Researcher: The target is an excisionase-family DNA-binding domain from unclassified Bacteroidales. The site spans helices, loops and a short strand, and the binder is a nanobody, numbered sequentially rather than by an antibody scheme.

Target: MNANERLTIEEAAAYIGYAPSYLRKLMMRGKIPYRKFGKRCFFFREDIDAAIFFASKEVNCCIKGTKRN

Starting nanobody: QVQLVESGGGSVQAGGSLRLSCAASGQTDSIEYLGWFRQAPGKEREGVAALDADDGETYYADSVKGRFTVSLDNAKNTVYLQMNSLKPEDTALYYCAALARLTDYGGQPYLTVYWGQGTQVTVSA

A model of the two together, with the target as the first chain:
């Protein structure tokens, strides 16, 4: 998979392991990063990975990338 | 929109030090996290160090703990990465990144990531 390739909602959901409907909910709540160009939304893998890293500051369990706050 | 510009990369012998800078401009009040990532040739980009812009807490990848320090100068909107005790395995293109919360046309919040173009760090044995 090309890290710089634009991902659709379906592709991003598959990458993370979520249902697309759940990913849409996270987008609406401002919980997952995406890019906007006019009315179009898309994702990049590096953005998602960065958000997981930023959210990981107090995670000491098996759950990847979860921020306590 | 947020713009990020990295500087401070270069070549150094193992055991040496470098300080990277990342100047942020634009809608900098929207930034929730600032951090440093790196990518060595043929490898995936990995997180190195991050700073929570709200409370100032810092965190690091295990491979750099005790050697690298991330800090923020709020007056200059500039994040730094102090890299000490450098090793050849630290050789990589280093990227600054910002996780920002913005508002779309309808007033809906959304999260996005901004990246700099990267600055090369080369550590020779």
């Amino acid at each position: 998979m090309n890290a710089n390739e634009r991902l659709t909602i379906e592709e991003a959901a598959a990458y993370i392991g979520y249902a697309p409907s759940y990913l849409r909910k996270l987008m609406m709540r401002g919980k997952i990063p995406y890019r906007k160009f006019g009315k179009r939304c898309f994702f990049f893998r590096e953005d998602i990975d960065a958000a997981i890293f930023f959210a990981s500051k107090e995670v000491n369990c098996c759950i990847k990338g979860t921020k306590r706050n | 929109q947020v713009q990020l510009v990295e500087s401070g990369g270069g070549s150094v012998q193992a055991g040496g030090s470098l300080r990277l800078s990342c100047a942020a401009s634009g809608q900098t009040d929207s930034i929730e996290y600032l951090g440093w990532f790196r990518q060595a040739p043929g490898k995936e980009r990995e997180g190195v160090a991050a700073l929570d812009a709200d409370d100032g807490e810092t965190y690091y990848a295990d491979s750099v703990k005790g050697r690298f320090t991330v800090s923020l100068d709020n007056a200059k909107n500039t994040v730094y990465l102090q890299m000490n005790s450098l090793k050849p395995e630290d050789t990589a293109l280093y990227y600054c990144a910002a996780l920002a919360r913005l508002t779309d046309y309808g007033g809906q919040p959304y999260l996005t990531v901004y990246w700099g173009q990267g600055t090369q760090v080369t550590v020779s044995a």

Modeller: Every structure and outcome here is computed, not measured. Each mutant is compared with the current lead, initially that starting nanobody.

Researcher: What does Gly35Asn in CDR1 do with Leu111Glu and Thr112Asp in CDR3?

Modeller: The mutant ranks far worse, with no reliable pose. In the lead, Gly35 grazes target Phe54, Leu111 lies against target Gly30 through Pro33, and both CDR3 residues hydrogen-bond to target Tyr34's backbone. Burying charge there may be costly.

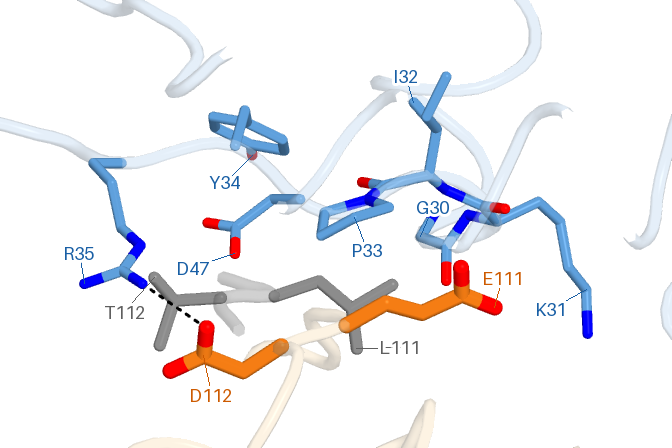
Leu111Glu and Thr112Asp near target Gly30 through Arg35, with old side chains gray, new ones orange and target residues blue. Throughout, dashed lines are the polar contacts of just the one model drawn; some don't hold up in repeat predictions, and the text doesn't count them.

Researcher: And Thr28Ile in CDR1 with Gln108Arg in CDR3?

Modeller: The ranking is essentially unchanged, so the lead stays. Binder position 28 makes no steady contact either way. Arg108 trades a hydrogen bond to target Met28's backbone for packing against that residue.

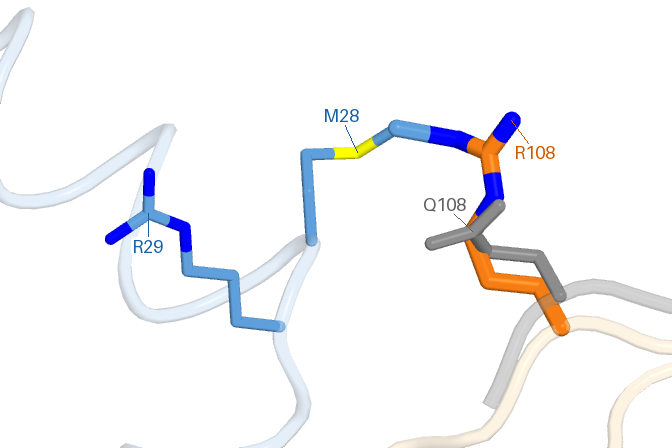
Gln108Arg beside target Met28 and Arg29.

Researcher: Tyr110Trp and Thr112Gly, both in CDR3?

Modeller: The predicted effect is neutral, leaving the lead in place. Trp110 gives up target Lys36 but still packs against target Tyr34 and hydrogen-bonds to its backbone, perhaps offsetting the bonds lost from binder positions 111 and 112.

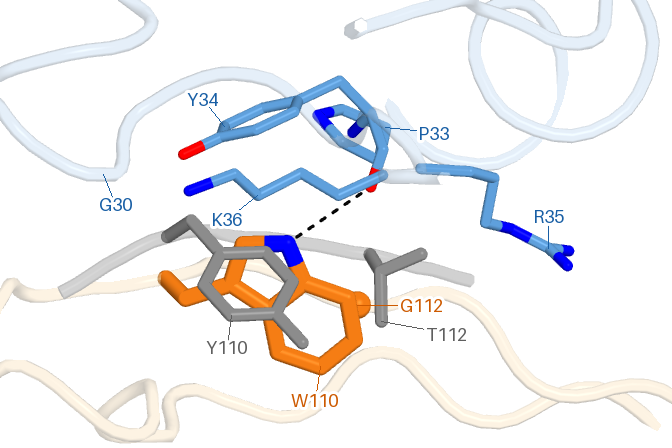
Tyr110Trp and Thr112Gly near target Tyr34 and Lys36.

Researcher: What about Leu99Asn and Tyr110Phe in that loop?

Modeller: That ranks worse. Polar Asn99 keeps target Phe54 but loses Pro33, while Phe110 keeps target Tyr34 but loses Lys36. Binder Tyr59 also lets go of target Phe54.

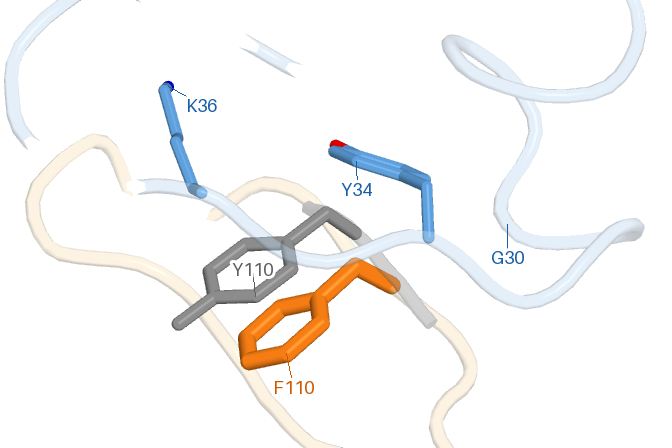
Tyr110Phe near target Tyr34 and Lys36.

Researcher: And Tyr110Phe with nearby Val113Gln?

Modeller: The predicted effect is negative, despite a new salt bridge from framework Arg45 to target Glu46. Phe110 again loses target Lys36, and Gln113 retains target Asp47 but leaves Pro33, whose nonpolar ring probably suits valine better.

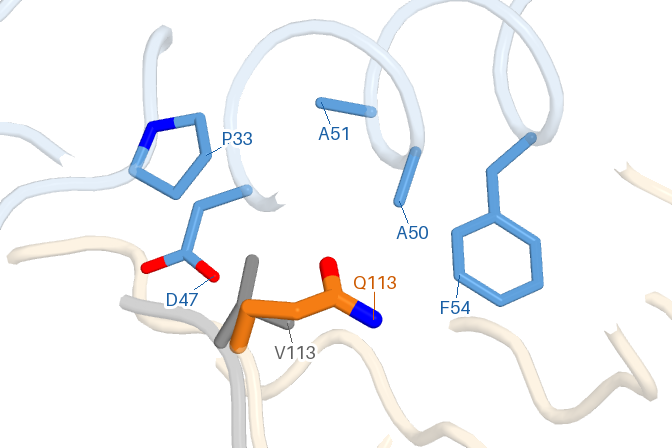
Val113Gln near target Pro33 and Asp47.

Researcher: How do Tyr33Asn, Glu57Asp and Leu102Phe fare, one in each CDR?

Modeller: They rank better, and this mutant becomes the current lead. Asn33 still touches target Phe54, the shorter Asp57 adds packing to its salt bridge with target Lys57, and position 102 remains without steady contact. Binder Pro109 gains target Gly30. Yet CDR3 loses its salt bridge to target Lys36 and its hydrogen bonds to target Tyr34, so contacts don't readily explain the gain.

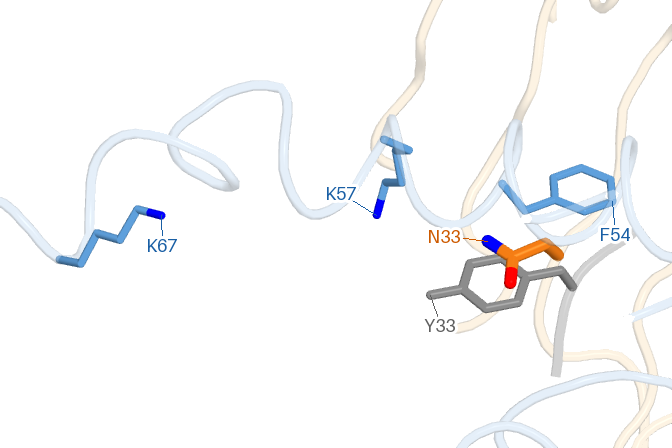
Tyr33Asn near target Phe54 and Lys57.

Researcher: Tyr59Glu in CDR2, with Arg101Tyr and Leu111Phe in CDR3?

Modeller: This ranks far worse and yields no dependable pose. In the lead, Tyr59 rests against target Lys57, Arg101 hydrogen-bonds to target Gly30's backbone, and Leu111 fits against target Gly30 through Pro33. New rings might crowd that loop.

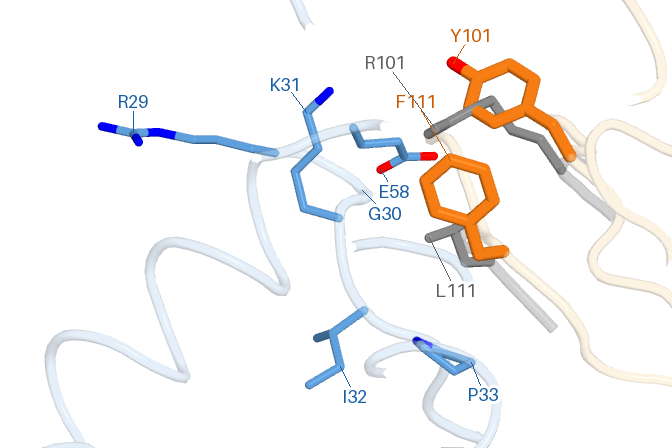
Leu111Phe and Arg101Tyr near target Arg29 through Pro33.

Researcher: What about Asn33Ile, Asp57Glu and Gln108Leu, across the three CDRs?

Modeller: The predicted effect is negative. Ile33 keeps target Phe54, but binder Glu57 and Asp55 lose their salt bridges to target Lys57. Leu108, unable to hydrogen-bond through its side chain, only brushes target Met28.

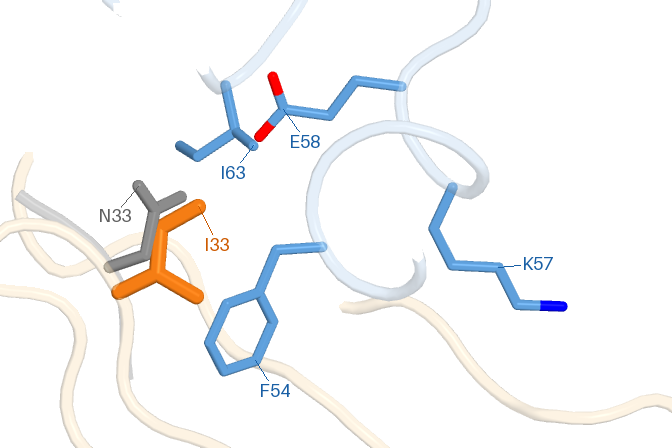
Asn33Ile near target Phe54 and Lys57.

Researcher: Ala50Tyr, Asp52Glu and Tyr59Met, all in CDR2?

Modeller: They rank level with the lead, which stays. Tyr50 keeps target Phe53 and Phe54 and adds hydrogen bonds to the backbone of target Phe54 and Lys57. Met59 adds target Ser56. Binder positions 52 and 55 lose their salt bridges to target Lys57, so gains and losses may cancel.

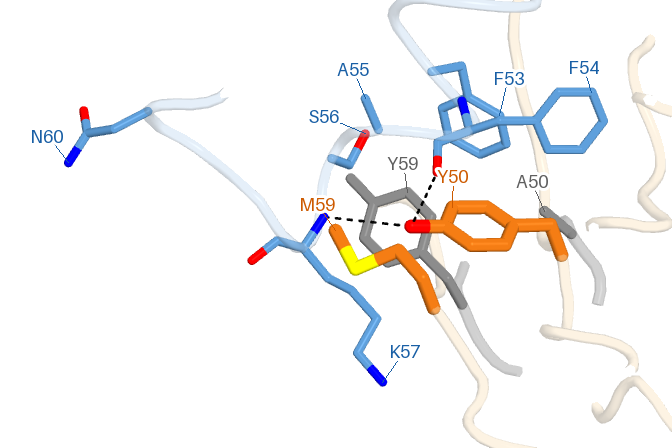
Ala50Tyr and Tyr59Met near target Phe53 through Lys57.

Researcher: Gly35Gln in CDR1 with Leu99Tyr in CDR3?

Modeller: The predicted effect is strongly negative. Gln35 reaches target Phe53 and Ala50's backbone, and Tyr99 adds target Pro33 and Ala51. However, binder Phe37 and Ala50 lose target Phe54, suggesting that the added bulk displaces existing packing.

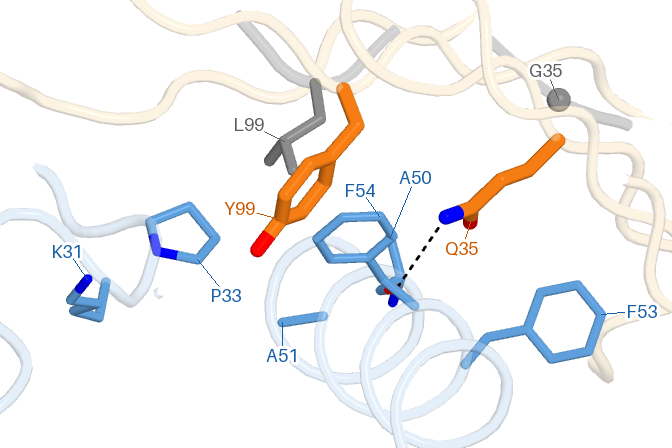
Leu99Tyr and Gly35Gln near target Pro33, Ala50, Phe53 and Phe54.

Researcher: And Leu34Met and Gly35Asn in CDR1, plus Tyr59Phe in CDR2?

Modeller: That mutant ranks far worse. Met34 loses a faint contact with target Phe54, Asn35 skims target Ala50 and Phe53, and Phe59 adds target Phe53 and Ser56. Again binder Phe37 and Ala50 lose target Phe54.

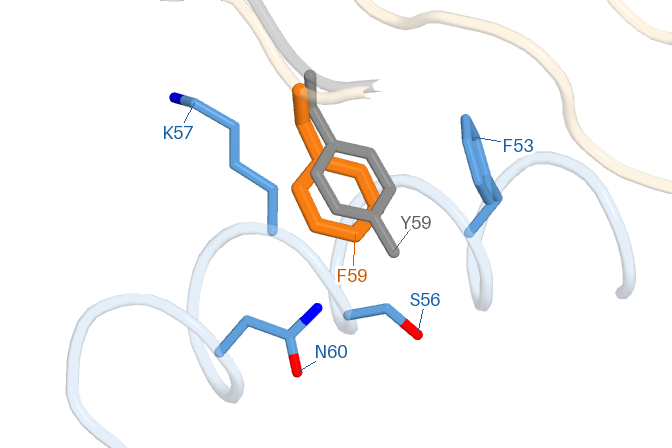
Tyr59Phe near target Phe53, Ser56 and Lys57.

Researcher: Leu99Phe with Tyr110Leu, within CDR3?

Modeller: The pair ranks far worse. Phe99 extends from target Phe54 to Pro33 and Ala51, but Leu110 loses target Tyr34, where an aromatic ring may fit better.

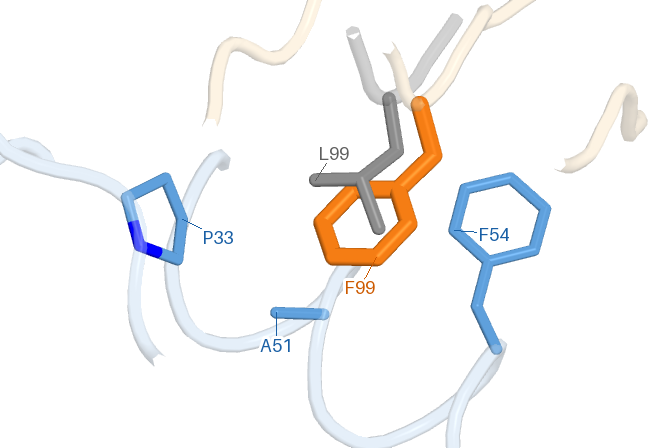
Leu99Phe near target Pro33, Ala51 and Phe54.

Researcher: Gly35Ile in CDR1 with Tyr110Asn in CDR3?

Modeller: The predicted effect is strongly negative, and no trustworthy pose emerges. A branched side chain replaces the glycine beside target Phe54, and the ring against target Tyr34 disappears. Either could be responsible.

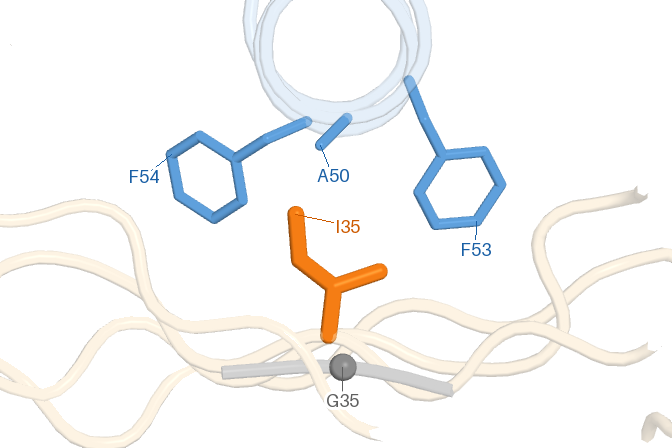
Gly35Ile near target Ala50, Phe53 and Phe54.

Researcher: What of Leu34Ile and Gly35Ser, neighbours in CDR1?

Modeller: They rank far worse. Ile34 grazes target Phe54 as leucine does. Ser35 packs against target Phe53 and Phe54, but binder Phe37 loses the latter, and binder Asp55 loses target Lys57. Even serine may be too large here.

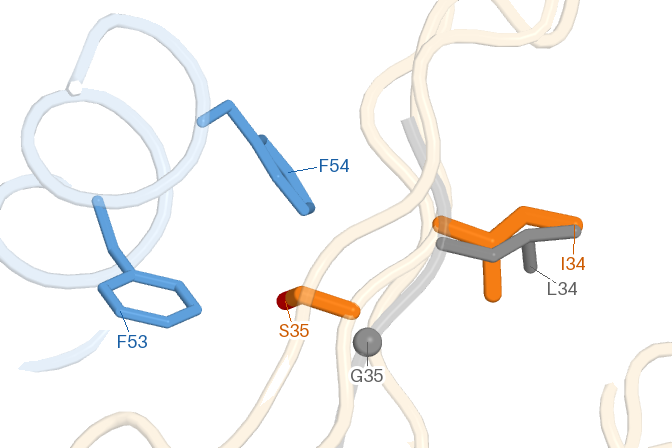
Gly35Ser and Leu34Ile near target Phe53 and Phe54.

Researcher: Tyr59Phe in CDR2 with Leu99Tyr in CDR3?

Modeller: The predicted effect is strongly negative. Phe59 adds target Phe53 and Ser56, and Tyr99 adds target Pro33 and Ala51, but binder Asp57 loses its salt bridge to target Lys57. Broader contact need not mean a better fit.

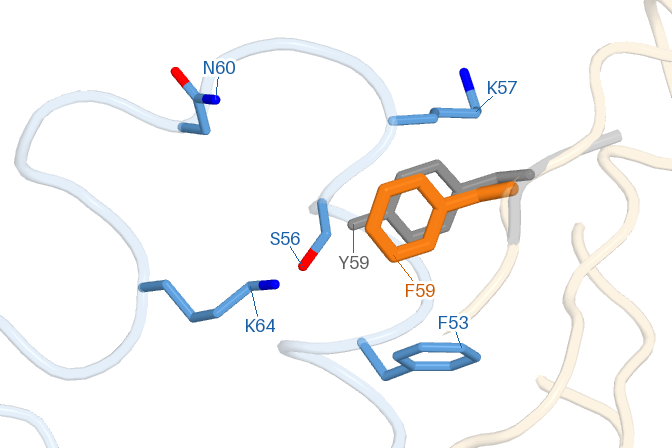
Tyr59Phe near target Phe53, Ser56 and Lys57.

Researcher: How about Asp54Gly in CDR2 and Arg101Leu in CDR3?

Modeller: The predicted effect is positive, and both substitutions enter the current lead. Binder position 54 has no steady contact before or after. Leu101 gives up the hydrogen bond to target Gly30, merely brushing it, while binder Leu111 and Thr112 regain their bonds to target Tyr34's backbone. CDR3 may settle better, though neither substitution is tested alone.

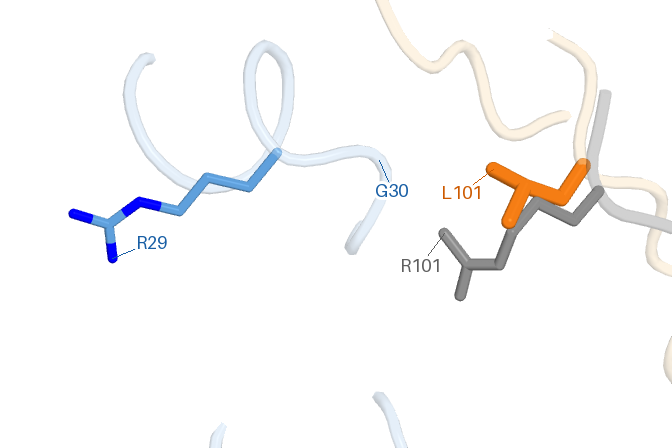
Arg101Leu beside target Arg29 and Gly30.

Researcher: Asp57Tyr in CDR2 with Ala97Met in CDR3?

Modeller: This ranks worse. Met97 packs against target Ala50 and Phe54, where alanine only skims the latter. But uncharged Tyr57 replaces a salt bridge to target Lys57 with packing, and framework Glu44 nears target Asp49, a possible repulsion.

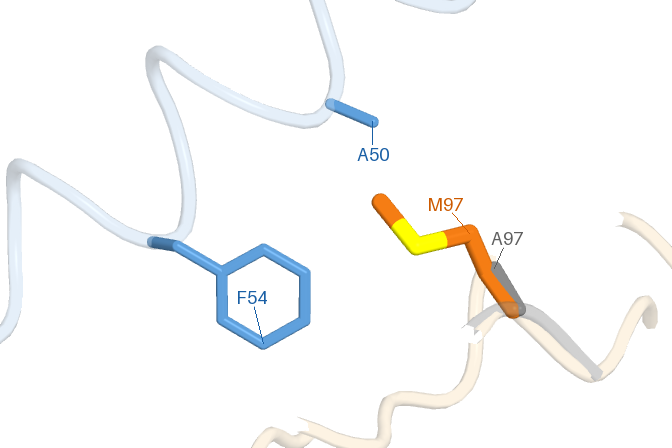
Ala97Met near target Ala50 and Phe54.

Researcher: Leu101Gly, Asp104Asn and Tyr110Asp, all in CDR3?

Modeller: The mutant ranks far worse. Gly101 leaves target Gly30, and neutral Asn104 loses the salt bridge to target Lys36 that this lead has recovered. Asp110 loses tyrosine's packing against target Tyr34 and Lys36, and the neighbouring hydrogen bonds to Tyr34's backbone vanish.

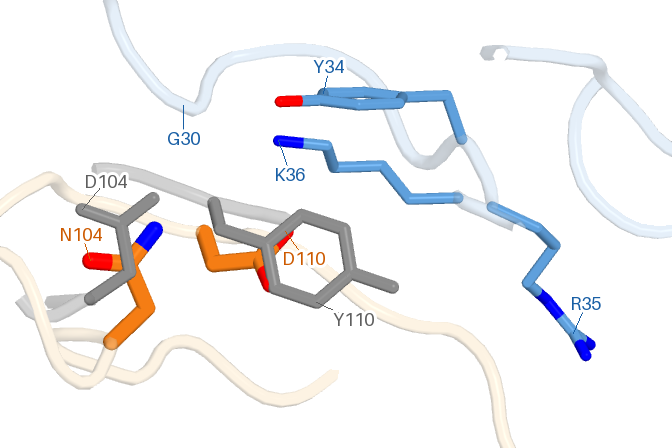
Tyr110Asp and Asp104Asn near target Tyr34 and Lys36.

Researcher: Which design is best overall?

Modeller: The one carrying Tyr33Asn, Asp54Gly, Glu57Asp, Arg101Leu and Leu102Phe. It ranks far better than the start, with a confidently predicted interface.

Its sequence: QVQLVESGGGSVQAGGSLRLSCAASGQTDSIENLGWFRQAPGKEREGVAALDAGDGDTYYADSVKGRFTVSLDNAKNTVYLQMNSLKPEDTALYYCAALALFTDYGGQPYLTVYWGQGTQVTVSA

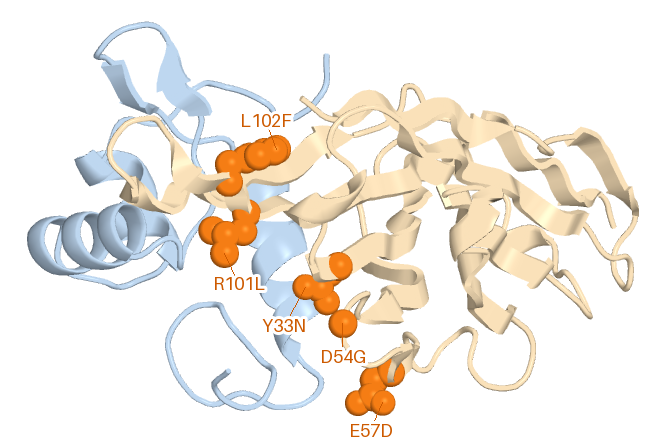
The final complex, with the target pale blue, the binder pale orange and side chains that differ from the start as orange spheres.

Researcher: So what does this target want from a binder?

Modeller: The predictions favor snug nonpolar packing around target Phe53 and Phe54, from binder Phe37, Ala50, Tyr59 and Leu99, with Gly35 leaving room. They favor binder aspartates at 52, 55 and 57 facing target Lys57, and at 104 facing target Lys36.

In CDR3, they favor tyrosine or possibly tryptophan at 110 against target Tyr34, Leu111 and Val113 against target Pro33, and hydrogen bonds from Leu111 and Thr112 to Tyr34's backbone. Framework Trp115 covers target Glu46 and Ala50 and hydrogen-bonds to Asp47.

They disfavor any side chain at binder position 35, aromatic bulk at 99, loss of the ring at 110, and replacing Leu111. Since substitutions always come in groups, these are inferences from recurring patterns.